Editing a minibinder against a bacterial VOC domain-containing protein

The target is a bacterial VOC domain-containing protein.

Target sequence: MKLNHINLGVSDVAQAVDIFGHFFGLRPARGMPVNEKMAFLHDDIGALLSVFWVSDVVYPRVFHIGFLQDTPEQVQAVHAELIGAGFQIPPPRENHGRLTFYFDAPFGVVIEVEAFLGEVKE

Starting binder: NPNLSPGAKAEIRVLRRRMRVLRRQLDALDAKDPESDEVKMQIFDVGMERIATQKQIDALEAQ

Modelled complex:
Amino acid sequence: MKLNHINLGVSDVAQAVDIFGHFFGLRPARGMPVNEKMAFLHDDIGALLSVFWVSDVVYPRVFHIGFLQDTPEQVQAVHAELIGAGFQIPPPRENHGRLTFYFDAPFGVVIEVEAFLGEVKE
Amino acid sequence: NPNLSPGAKAEIRVLRRRMRVLRRQLDALDAKDPESDEVKMQIFDVGMERIATQKQIDALEAQ
Repeated sequence: MKLNHINLGVSDVAQAVDIFGHFFGLRPARGMPVNEKMAFLHDDIGALLSVFWVSDVVYPRVFHIGFLQDTPEQVQAVHAELIGAGFQIPPPRENHGRLTFYFDAPFGVVIEVEAFLGEVKE
Repeated sequence: NPNLSPGAKAEIRVLRRRMRVLRRQLDALDAKDPESDEVKMQIFDVGMERIATQKQIDALEAQ
């Protein structure tokens, strides 16, 4: 069984497409237009993320989506790219065997970026 | 693709006609209330069929 799609409400579709594309590698699905009301995006394994414009984005505080990176260095790299683009995001921190940070995206979705630290000994 | 069989070309034409029908449906839905959850779900359903149809075209084009 595979979790294969998620529908999200966002306050700005063009911004969501730009951020998901530039920093998270999601690409518009072939055969679908992208406009101000909707977009359909795929990750690198073909999972679908669809976004729809919503005038009032309201999620529970616990709600987020996450991107698992292969290495902690990749988490740091994504964080640095977001900082370089002008977003203000606290540094990644260790939490229960993961290096992780949360990005409060301007279109109203909280995004976690994480990697397992593995069994690296210091 | 000039290497496609006449049968594959005929299948692609049928699928491209379906894509045009689905595009007209999508355009009609896109003109409706953007706040309607029902309209959003109808757009999603049309989108899923368009993605699947494009995948079939791409597979035939890659023969």

All structures and binding outcomes here are predictions, with no experiments behind them.

The starting binder is the initial template, meaning the best design so far. The first candidate is R50D+Q54W, in helix 2. Binder R50 hydrogen bonds to the backbone of target G31 and lies against M32, while binder Q54 rests on target R30 and G31. This pair greatly worsens predicted binding, and no reliable complex emerges. Aspartate cannot replace arginine as a hydrogen bond donor and tryptophan may crowd the loop, so either could be responsible.

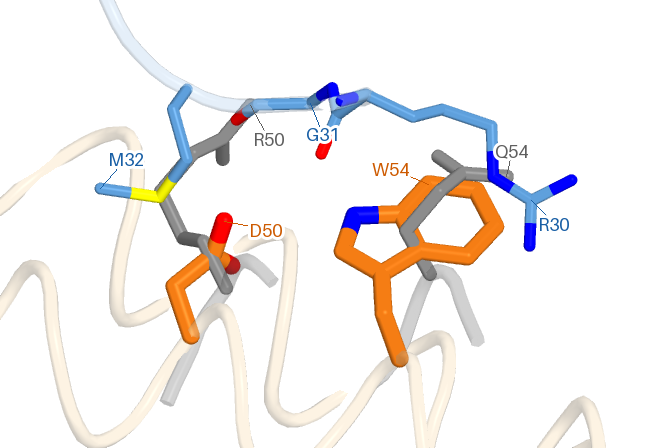
R50D and Q54W beside target R30, G31 and M32, with old side chains gray, new ones orange and target residues blue. Dashes in these pictures mark polar contacts in a single prediction; only those that persist from model to model count as bonds in the text.

Next comes K40I+F44T+R50V. Besides R50, this alters binder K40, which leans on target F52, and F44, which sits on the target's strand residues H5, N7, F40, L48, S50 and F52. Bottom line: poorer predicted binding. I40 still meets F52 and V50 touches G31 and M32, but the bond to G31 disappears and T44 makes only a hydrogen bond to N7. Losing the ring's broad packing probably contributes.

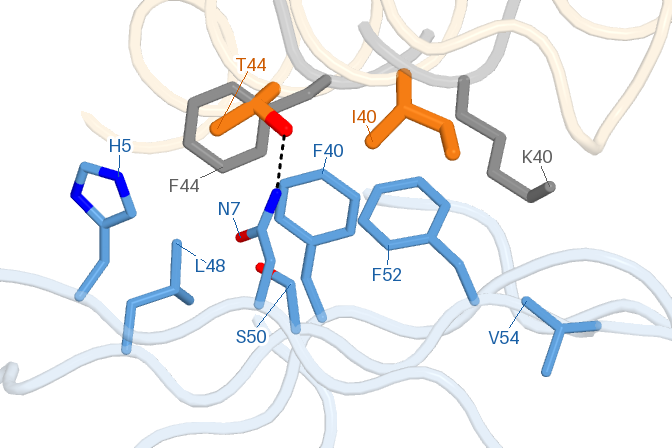
F44T and K40I with target H5, N7, F40, L48, S50, F52 and V54.

E35N+F44W changes that ring along with binder loop residue E35, which contacts target W53 and hydrogen bonds to S55. This variant is predicted to bind more weakly than the template, and its placement is uncertain. Tryptophan may be too bulky for the site, or asparagine too short to reach S55.

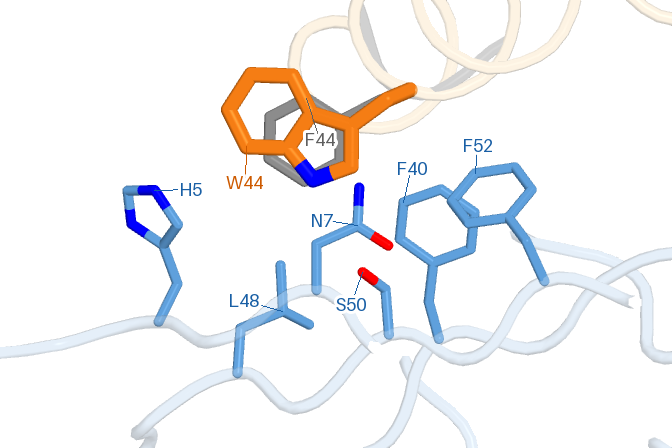
F44W with target H5, N7, F40, L48, S50 and F52.

F44P+I51R replaces the ring and binder I51, which nestles against target A29, M32 and F40. Given these edits, the binder is expected to bind far worse. No dependable pose results, plausibly because proline disrupts helix 2 and arginine brings charge to a nonpolar patch.

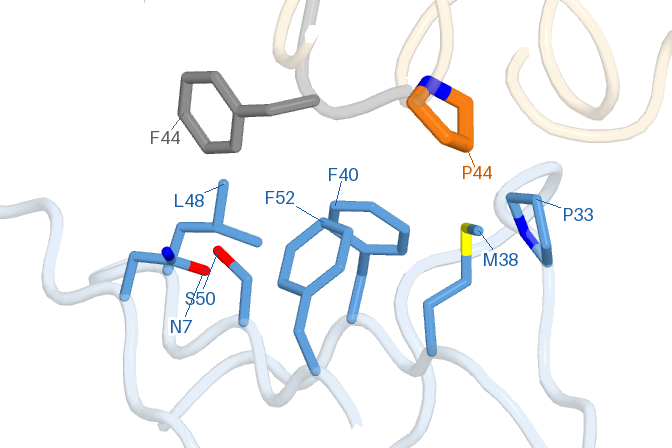
F44P with target N7, P33, M38, F40, L48, S50 and F52.

K40H+F44I+G47L edits the two binder residues on target F52, plus G47, which only grazes target M32 and F40. Against the template, it falls far behind in predicted binding and has no convincing placement. Isoleucine lacks the flat ring, and leucine may not fit where glycine lets the helix approach closely.

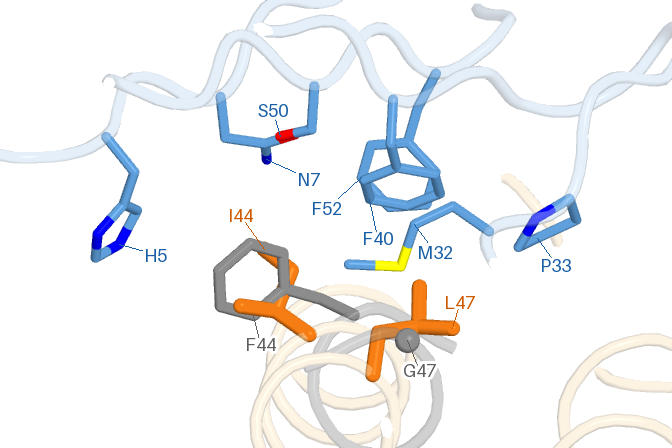
F44I and G47L with target H5, N7, M32, P33, F40, S50 and F52.

E35I+G47D changes that glycine and the binder glutamate beside target W53 and S55. The result is a much weaker predicted hit, with no settled pose. Isoleucine gives up the side-chain hydrogen bond, and aspartate may bury a charge near target M32 and F40.

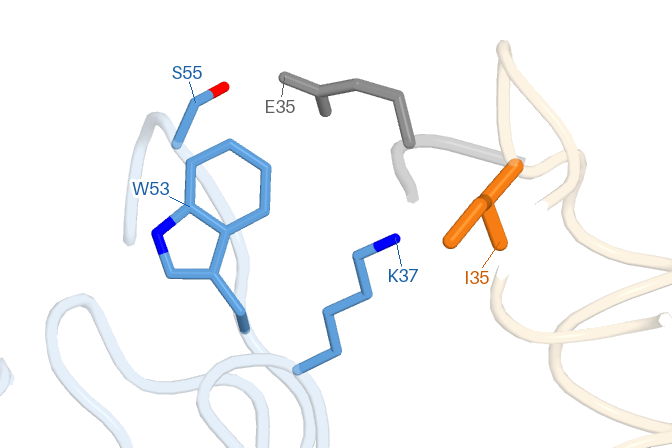
E35I, laid onto the earlier design's pose, with target K37, W53 and S55.

Consider D30E+G47N, which pairs a glycine edit with one in helix 1. Binder D30 hydrogen bonds to target N35 and has a backbone hydrogen bond with K37. Predicted binding drops sharply, and the docking is unreliable. Every G47 replacement has accompanied a large loss, suggesting little room there, though none is tested alone.

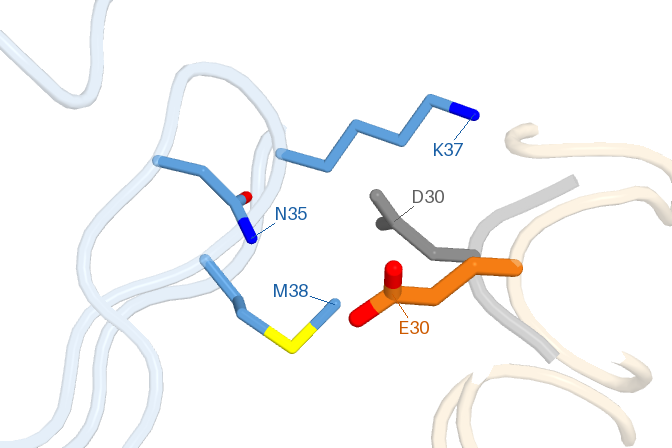
D30E with target N35, K37 and M38.

M48V+K55A alters two helix 2 residues. Binder M48 just brushes target L48, and K55 has no lasting contact. The verdict is improved predicted binding, so this becomes the template. V48 and A55 engage no more than their predecessors, while binder I43 shifts from target M38 to F40. A subtle repositioning might help, but the contacts give no clear explanation.

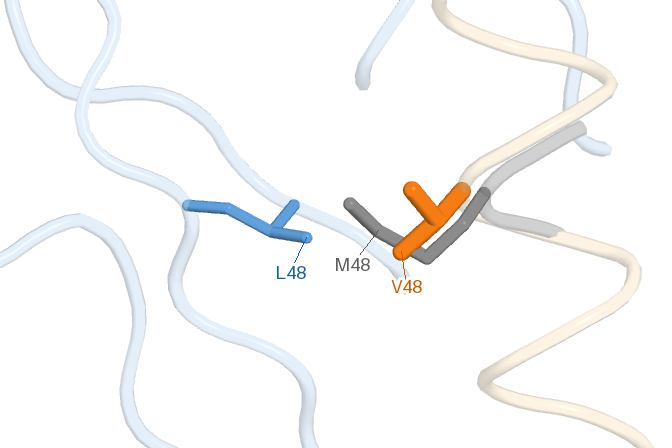
M48V next to target L48.

In K40E+I43K+I51A, binder K40 starts on target F52, I43 on F40 and F52, and I51 on A29, M32 and F40. The variant is a far weaker predicted binder than the template and finds no trustworthy pose. Charging one isoleucine and shrinking the other likely undermines the hydrophobic center.

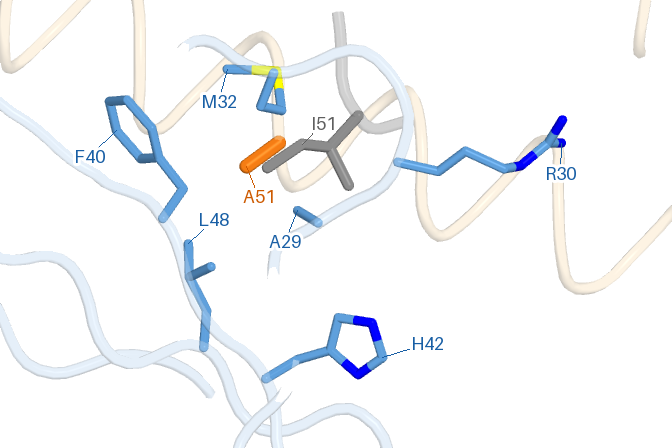
I51A with target A29, R30, M32, F40, H42 and L48.

K40E+F44I again changes the binder lysine on target F52 and the ring lying across the strands. With these edits, the binder will likely bind much worse, and the model cannot place it reliably. Both edits appear in earlier losses, so their effects stay entangled, although the result fits a need for phenylalanine.

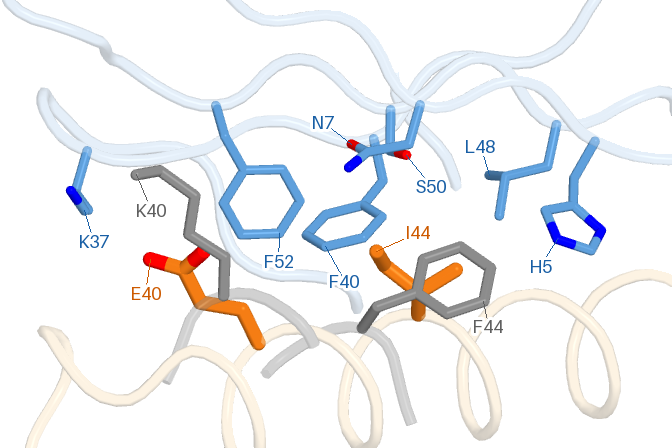
F44I and K40E with target H5, N7, K37, F40, L48, S50 and F52.

E35Q+K40L+R50M edits the binder's contacts with target W53 and S55, F52, and G31 and M32, respectively. Its predicted standing is far below the template, without a credible complex. Methionine could preserve packing but cannot make arginine's bond to G31, which is one possible cause.

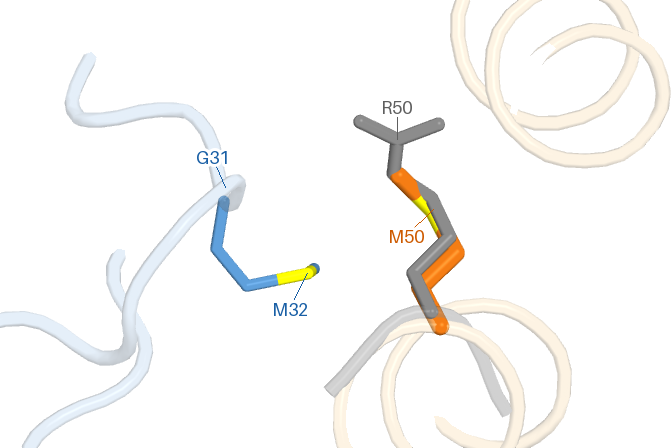
R50M beside target G31 and M32.

D30L+D37S+D45N removes three binder aspartates. D30 bonds to target N35 and K37, while D37 and D45 in helix 2 have no steady partners. This is a stronger predicted hit and becomes the template. L30 loses the N35 bond, keeps the backbone bond with K37, and now packs against K37 and M38. Nonpolar contact with those long side chains may help, as may shedding negative charge, but no edit is isolated.

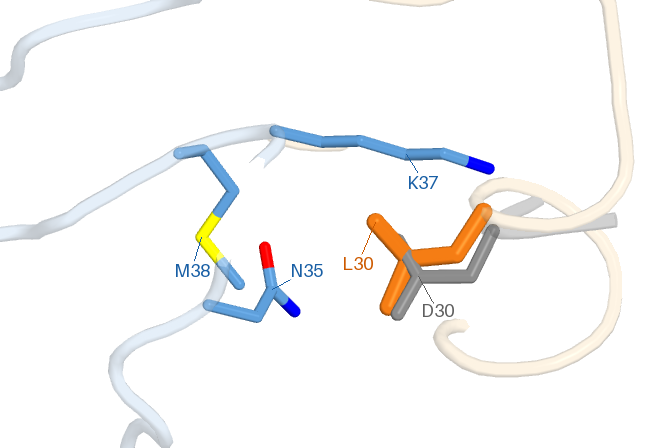
D30L with target N35, K37 and M38.

Take K40R+R50K+D58G. Binder K40 rests on target F52, R50 bonds to G31 and touches M32, and D58 forms a salt bridge with target R30. The combination greatly weakens predicted binding and leaves the pose unresolved. Keeping positive charges at 40 and 50 does not save it: side-chain shape may matter, and glycine both removes the salt bridge and may loosen the helix.

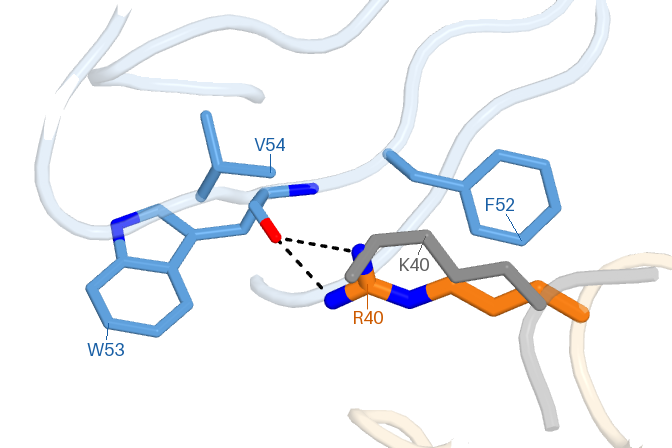
K40R with target F52, W53 and V54.

M19F+P34I changes binder M19 in helix 1, which skims target G31, and loop residue P34, which lies on target K37 and W53. The upshot is essentially unchanged predicted binding, so the template stays. F19 now presses on G31, I34 keeps proline's partners, and binder E35 adds a bond to the backbone of target S55. These edge positions seem tolerant of other nonpolar residues.

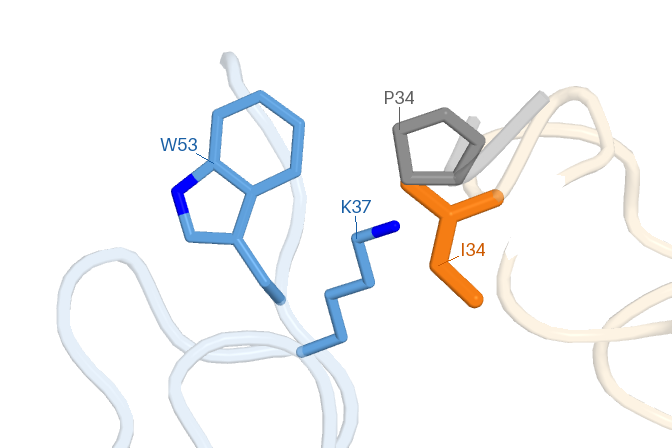
P34I with target K37 and W53.

E35R+I51E replaces the binder glutamate at target W53 and S55 and the isoleucine at A29, M32 and F40. This variant is modelled as a much weaker binder, with no clear docking position. As with arginine and alanine at 51, lost hydrophobic packing is a likely factor, although E35R may contribute.

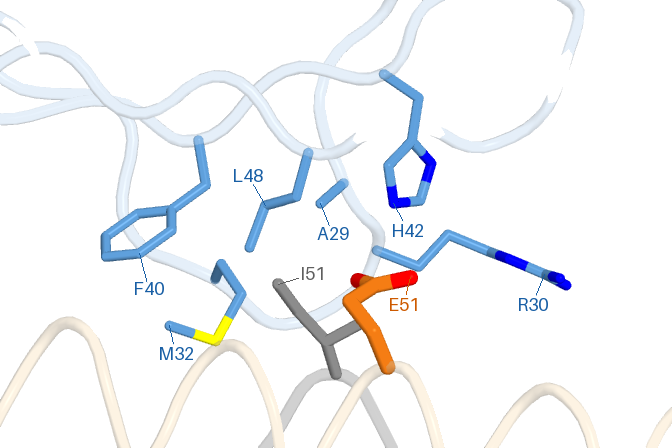
I51E with target A29, R30, M32, F40, H42 and L48.

E11R+E49K reverses a charge on each binder helix, at glutamates with no persistent target contact. Given this pair, the binder is expected to bind better, and it becomes the template. Neither new residue gains a steady contact, so the interface offers no direct explanation. The target sequence is acidic overall, and long-range attraction is one possibility.

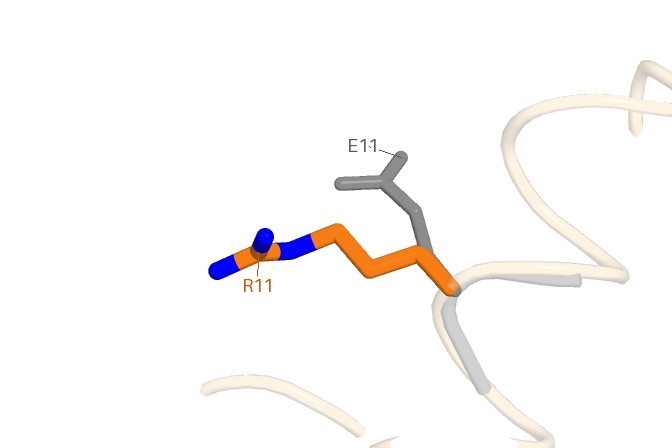
E11R, with no target residue close enough to be drawn.

E35Q+V48L revisits binder E35, at target W53 and S55, and V48, at the fringe of target L48. It is a comparable predicted hit, and the template is kept. Q35 bonds to the S55 side chain and the backbones of W53 and S55, and touches V54, while binder L48 remains peripheral. Position 35 apparently needs no charge, which points toward K40L or R50M in the earlier E35Q loss.

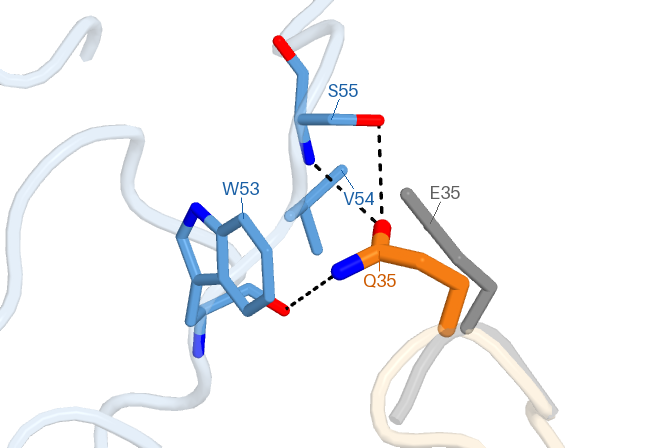
E35Q with target W53, V54 and S55.

The best design carries E11R+D30L+D37S+D45N+M48V+E49K+K55A. It is predicted to bind far better than the starting binder, with a confidently modelled interface.

Final binder: NPNLSPGAKARIRVLRRRMRVLRRQLDALLAKDPESSEVKMQIFNVGVKRIATQAQIDALEAQ

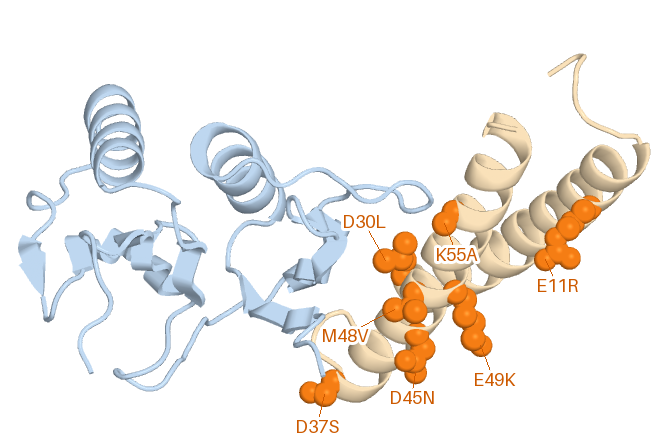
The final complex, with the target pale blue, the binder pale orange and side chains that differ from the start as orange spheres.

For this target, the predictions favor a hydrophobic center on binder helix 2: F44 across the target strands around F40, I43 against target M38 and F52, I51 against A29, M32 and F40, and glycine at 47. Around it, they favor keeping binder K40 on target F52, R50 bonded to the G31 backbone, Q54 on R30 and G31, and D58 paired with R30.

At the edges, nonpolar binder residues at 19, 26, 30 and 34 suit the target's loops and W53, and glutamate or glutamine at 35 can hydrogen bond to S55. Fewer acidic residues away from the interface also accompany better predicted binding. The changes to avoid are replacing F44 or R50, charging or shrinking the central isoleucines, and enlarging G47. Every candidate combines edits, so these position-by-position preferences remain inferences.